Substitutions in a nanobody designed against an actinomycete sensor histidine kinase

The target is a sensor histidine kinase from Actinomycetes, possibly just one domain of the full protein. The site is the face of a β-sheet and its adjoining loops, with small hydrophobic side chains set among polar and charged ones.

Target sequence: MAWRIYPTALDELGLRAALAGVAERAGVPVTVHDGLAARPASEIETAVYFVAREAITNAVKHAGAHDILVVLTEDERTVSVAISDDGRGGADPSGSGLSGLARRVLALDGTFTVDSPPGGPTRIAATLPKEPPCG

Starting nanobody (VHH): QVQLQESGGGLVQPGGSLRLSCAASGRILSIIEVSWFRQAPGKEREFVAVASWSGRFTFYADSVQGRFTVSRDDAKNTVYLQMNSLKPEDTAVYYCAIWVAVRGLPPSLYWGQGTQVTVSA

All structures here are models, so every effect on binding is a prediction and not a measurement. Residues are numbered sequentially along each chain, without an antibody scheme. Each mutant is made from, and compared with, the best design so far, which I call the template.

The first mutant is p.Ser30Met in CDR1, where the serine only grazes target Thr73. Predicted binding is improved. The methionine lies against target His33 and Val71, and this edge of the site may prefer a larger hydrophobic side chain to a small polar one. Met30 joins the template.

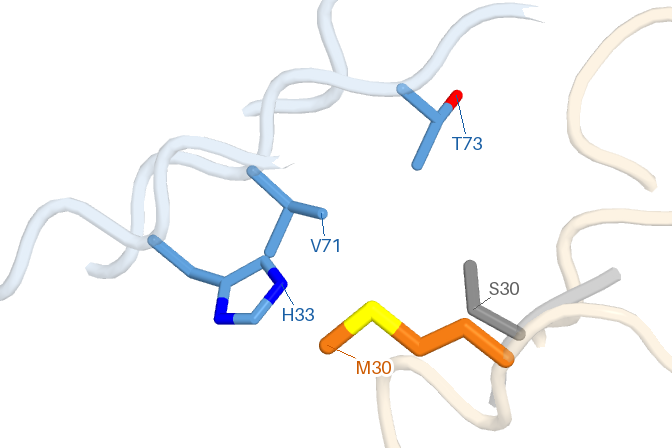
The p.Ser30Met substitution beside target His33, Val71 and Thr73, with the old side chain gray, the new one orange and target residues blue. Dashes in these pictures mark polar contacts in a single prediction; some don't hold up in repeat predictions, and the text doesn't count them.

In CDR3, p.Trp99Tyr replaces an indole that rests on target Ala82, Ile83, Arg123 and Ile124. Computed binding goes down sharply. The mutant cannot be placed on the target with confidence, so there are no reliable new contacts to read. A single ring probably cannot span the two strands as the indole does.

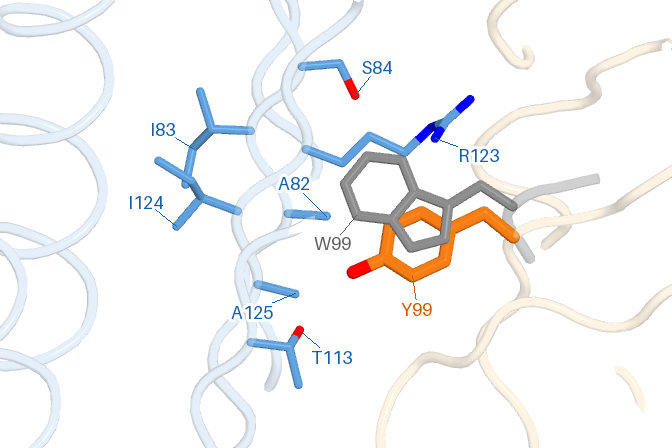
The p.Trp99Tyr substitution near target Ala82, Ile83, Arg123 and Ile124.

Back in CDR1, p.Ile32Met changes a residue that sits against target Val71. This is expected to hurt a great deal, and no dependable binding mode emerges. Methionine is also hydrophobic, so the compact, β-branched shape of isoleucine may be what matters.

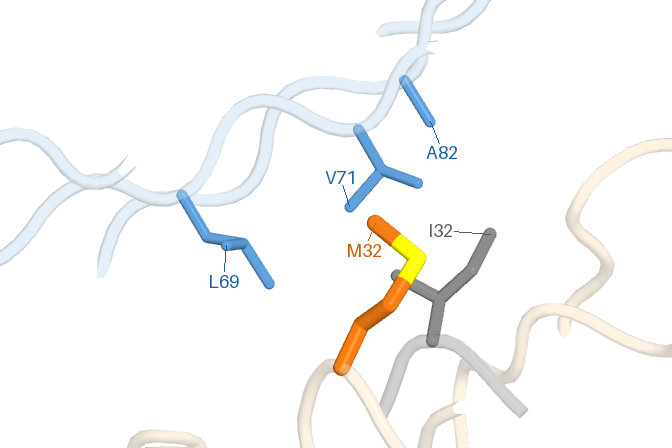
The p.Ile32Met substitution near target Leu69, Val71 and Ala82.

With p.Trp99His, an imidazole replaces the indole covering target Ala82, Ile83, Arg123 and Ile124. Predicted binding is greatly reduced, and the placement is uncertain. Histidine is smaller and more polar, and likely leaves much of that patch uncovered.

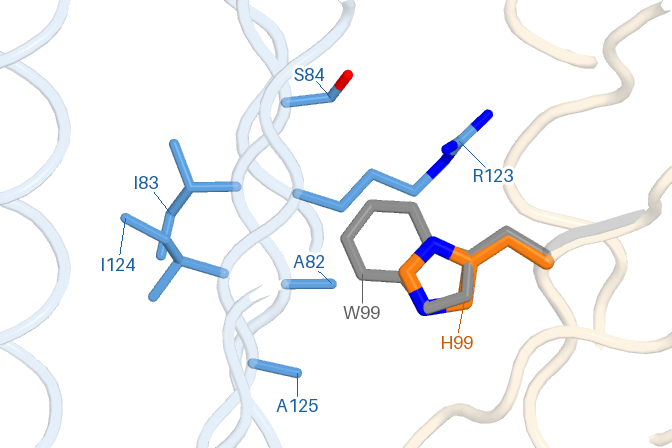
The p.Trp99His mutant laid onto the template's pose, near target Ala82, Ile83, Arg123 and Ile124.

In CDR2, p.Phe59Tyr adds a hydroxyl to a ring that leans on target Asp86. Computed binding goes down. The tyrosine keeps that contact but finds no hydrogen bond, while the binder's framework Phe37 loses target Pro117. The hydroxyl may nudge the nanobody out of position for no return.

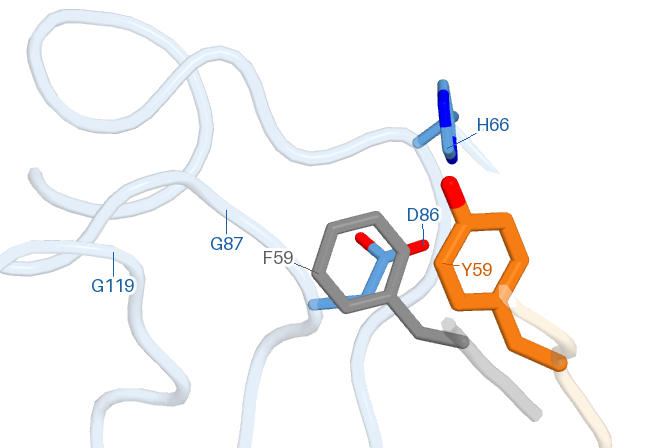
The p.Phe59Tyr substitution near target His66, Asp86, Gly87 and Gly119.

Next, p.Trp99Glu puts an acid in place of the ring system lying over target Ala82, Ile83, Ile124 and the positively charged Arg123. The substitution is expected to hurt badly, and the model settles on no convincing complex. Any attraction to the arginine apparently cannot replace a broad, flat, mostly nonpolar surface.

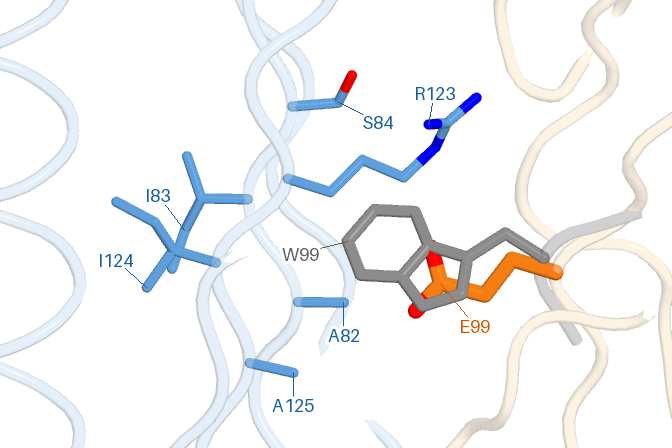
The p.Trp99Glu mutant laid onto the template's pose, near target Ala82, Ser84 and Arg123.

The CDR1 substitution p.Glu33Tyr removes a carboxylate that hydrogen-bonds to target Ser84 and forms a salt bridge with target Arg123. Predicted binding is strongly reduced, with no trustworthy pose. Tyrosine cannot supply the negative charge, and its ring is probably too bulky for this polar spot.

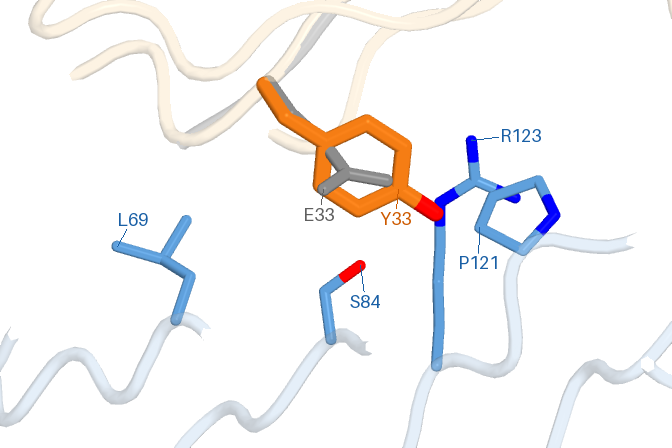
The p.Glu33Tyr mutant laid onto the template's pose, near target Leu69, Ser84, Pro121 and Arg123.

Nearby, p.Ser35Ile replaces a serine that also hydrogen-bonds to target Arg123. Computed binding goes down steeply, and the nanobody's position becomes unreliable. Isoleucine has no hydroxyl, and it plausibly crowds the arginine's charged tip with nonpolar bulk.

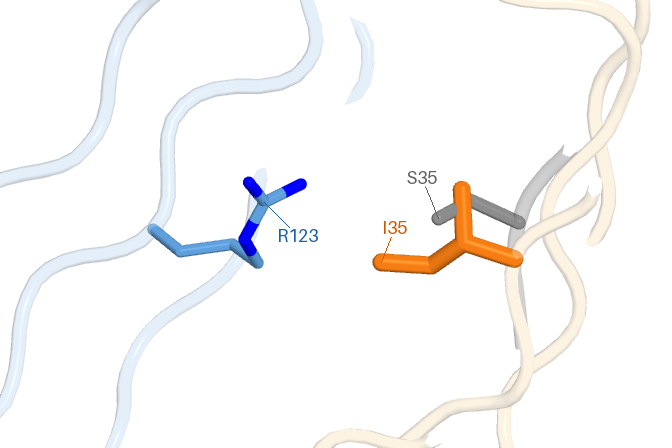
The p.Ser35Ile substitution beside target Arg123.

In CDR3, p.Pro106Gly removes a proline ring that presses against target Thr127. Predicted binding is greatly improved. The glycine only brushes target Ser80 and Thr127, so new contacts do not explain the gain. Glycine allows backbone angles that other residues resist, which may let the loop settle better on the sheet. The template now carries Met30 and Gly106.

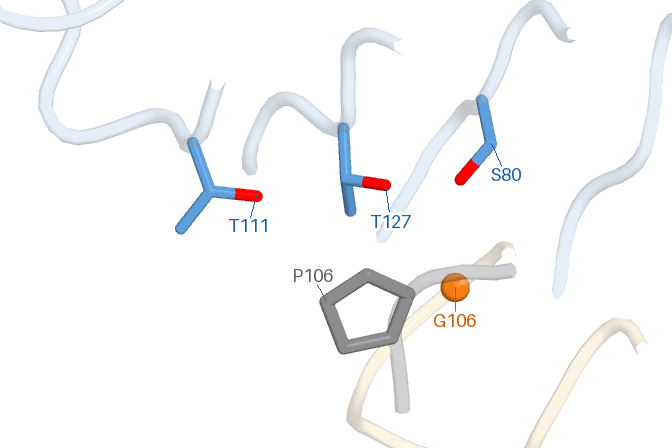
The p.Pro106Gly substitution near target Ser80, Thr111 and Thr127.

The CDR2 substitution p.Ser54Asp changes a serine with no lasting contact with the target. It is expected to help. The aspartate makes no consistent contact either, so the interface offers no explanation, though an effect on the loop's shape is possible. Asp54 is carried forward with Met30 and Gly106.

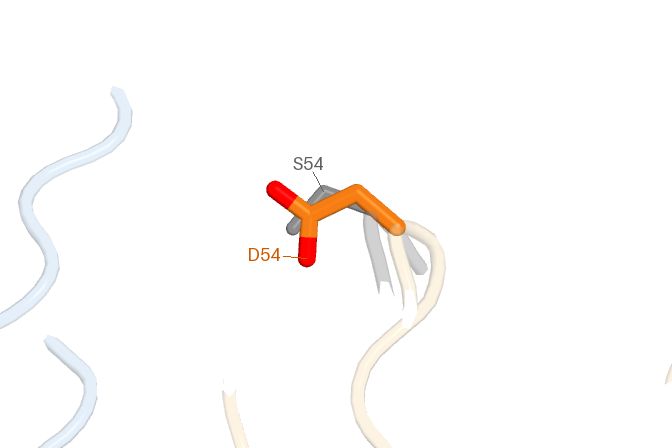
The p.Ser54Asp substitution, with no target residue close enough to draw.

With p.Ser35Glu, an acid replaces the binder serine that hydrogen-bonds to target Arg123. Computed binding goes down. The glutamate does form a salt bridge with that arginine, and binder Met30 and Ile32 pick up target Thr73 and Ala82, respectively. However, binder Glu33 stops packing against the arginine, and framework Phe37 and Phe47 lose target Pro117 and Pro121. The longer side chain seems to shift the whole nanobody, which suggests that position 35 needs to be small as well as polar.

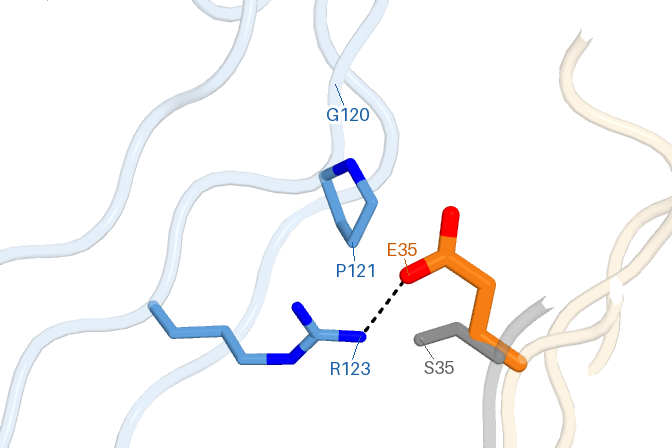
The p.Ser35Glu substitution near target Gly120, Pro121 and Arg123.

Returning to CDR3, p.Gly106Ser adds a side chain where the glycine makes only glancing contact with target Ser80 and Thr127. Predicted binding is reduced. The serine hydrogen-bonds to target Thr111 and Thr127, but neighboring binder Pro107 comes away from target Ala82. Since glycine outdoes both proline and serine, backbone freedom or lack of bulk probably counts for more here than direct contact.

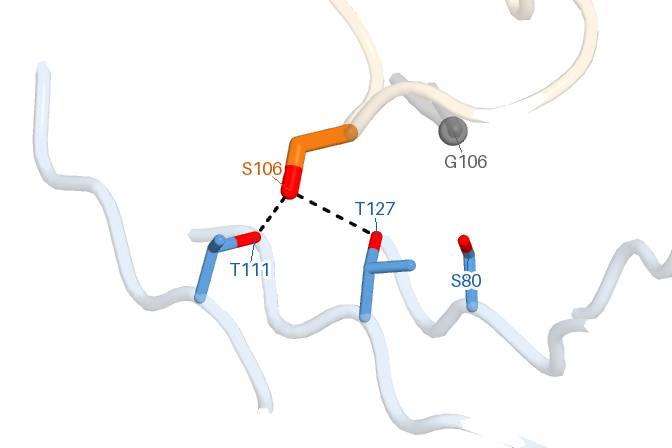
The p.Gly106Ser substitution near target Ser80, Thr111 and Thr127.

In CDR2, p.Phe57Tyr alters a ring nestled among target Asp67, Ile68, Leu69, Ser84 and Asp85. This one is expected to hurt. The tyrosine keeps those contacts and adds hydrogen bonds to target Ser84 and the backbone of Asp85 and Asp86, while binder Ile32 gains target Ala82. The contacts alone do not account for the drop. Perhaps stripping water from the hydroxyl costs more than the new bonds repay.

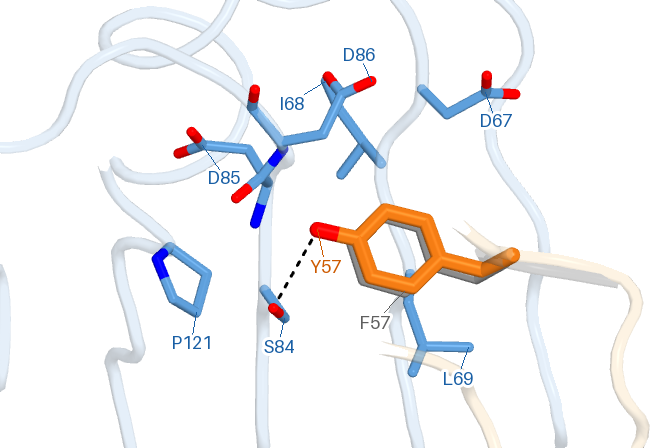
The p.Phe57Tyr substitution among target Asp67, Ile68, Leu69, Ser84, Asp85 and Asp86.

With p.Ile32Phe, an aromatic ring replaces the CDR1 isoleucine resting on target Val71. Computed binding goes down by a wide margin. The ring reaches target Thr73 and Ala82 as well as Val71, and binder Phe47 and Trp99 gain target Gly119 and Ser84. Meanwhile binder Phe57 loses target Ile68, and binder Ala101 loses Thr73. Together with the methionine result, this suggests a space that fits isoleucine closely, where a longer side chain disturbs its neighbors.

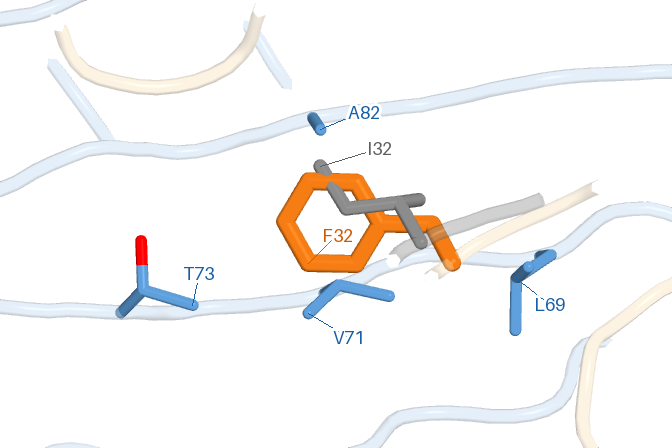
The p.Ile32Phe substitution near target Leu69, Val71, Thr73 and Ala82.

The CDR3 substitution p.Leu105Ser swaps out a leucine that hardly reaches target Thr127. Predicted binding is essentially unchanged. The serine is just as loosely associated with that threonine, so this side chain probably contributes little. The template keeps Leu105.

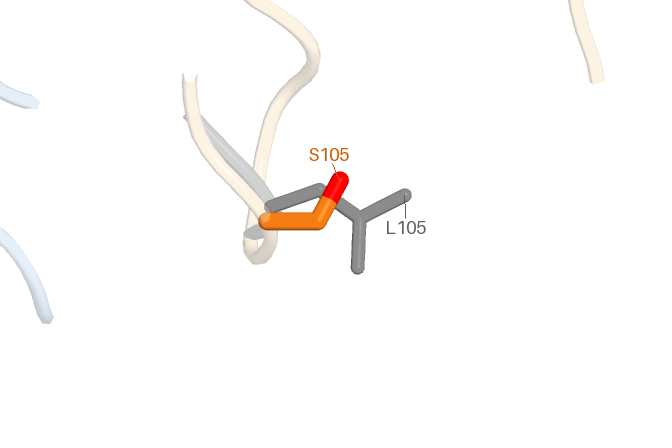
The p.Leu105Ser substitution, with no target residue close enough to draw.

In CDR1, p.Met30Ile replaces the methionine lying against target His33 and Val71. Computed binding stays about level. The isoleucine gives up both contacts and only skims target Thr73, and binder Glu33 loses its packing against target Arg123. Methionine's particular contacts therefore seem dispensable, and the advantage over serine may come from hydrophobic character in general. The template keeps Met30.

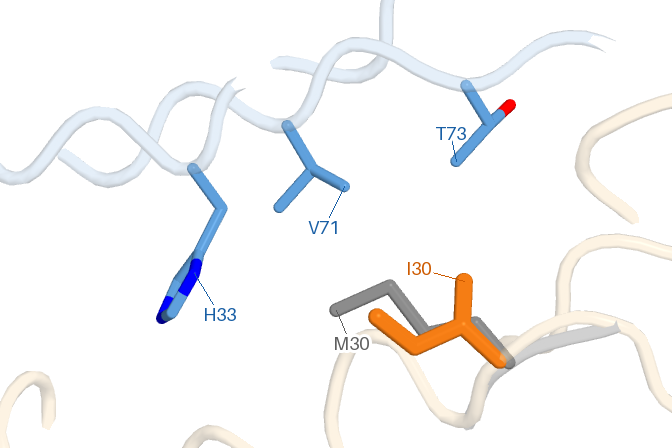
The p.Met30Ile substitution near target His33, Val71 and Thr73.

The best design overall carries p.Ser30Met, p.Ser54Asp and p.Pro106Gly. Its predicted binding is greatly improved over the starting nanobody, and its interface is modeled with confidence.

Final sequence: QVQLQESGGGLVQPGGSLRLSCAASGRILMIIEVSWFRQAPGKEREFVAVASWDGRFTFYADSVQGRFTVSRDDAKNTVYLQMNSLKPEDTAVYYCAIWVAVRGLGPSLYWGQGTQVTVSA

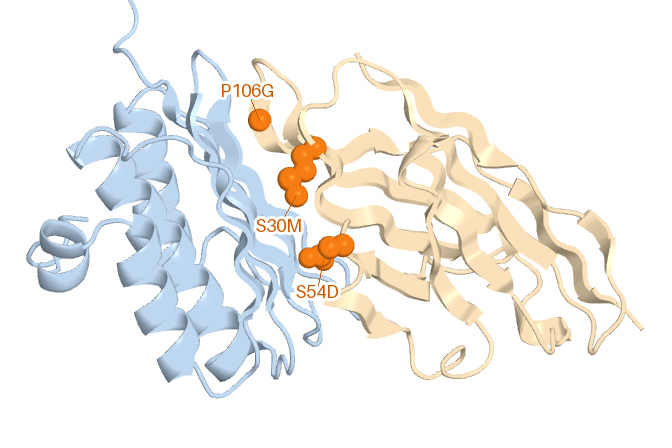
The final complex, with the target pale blue, the binder pale orange and the side chains that differ from the start as orange spheres.

For this target, the predictions favor a binder built around target Arg123 and the sheet beside it. On the binder, that means a broad indole at 99, a carboxylate at 33 to pair with the arginine, a small hydroxyl at 35, and a compact isoleucine at 32 against target Val71. They also favor phenylalanine over tyrosine at 57 and 59, glycine at 106, a hydrophobic residue such as methionine or isoleucine at 30 and, for unclear reasons, aspartate at 54. Position 105 accepts leucine or serine.

The modeled interface also has binder Phe37 and Phe47 on the target's Pro117 to Pro121 loop, binder Arg103 paired with target Glu76, and binder Pro107 on the sheet, though none of these is tested by substitution. The predictions argue against shrinking the residue at 99, enlarging those at 32 or 35, or trading away the acid at 33. They also argue against adding a polar group just to gain a bond, since the mutants that add hydrogen bonds or a salt bridge at 35, 57 and 106 all have weaker computed binding.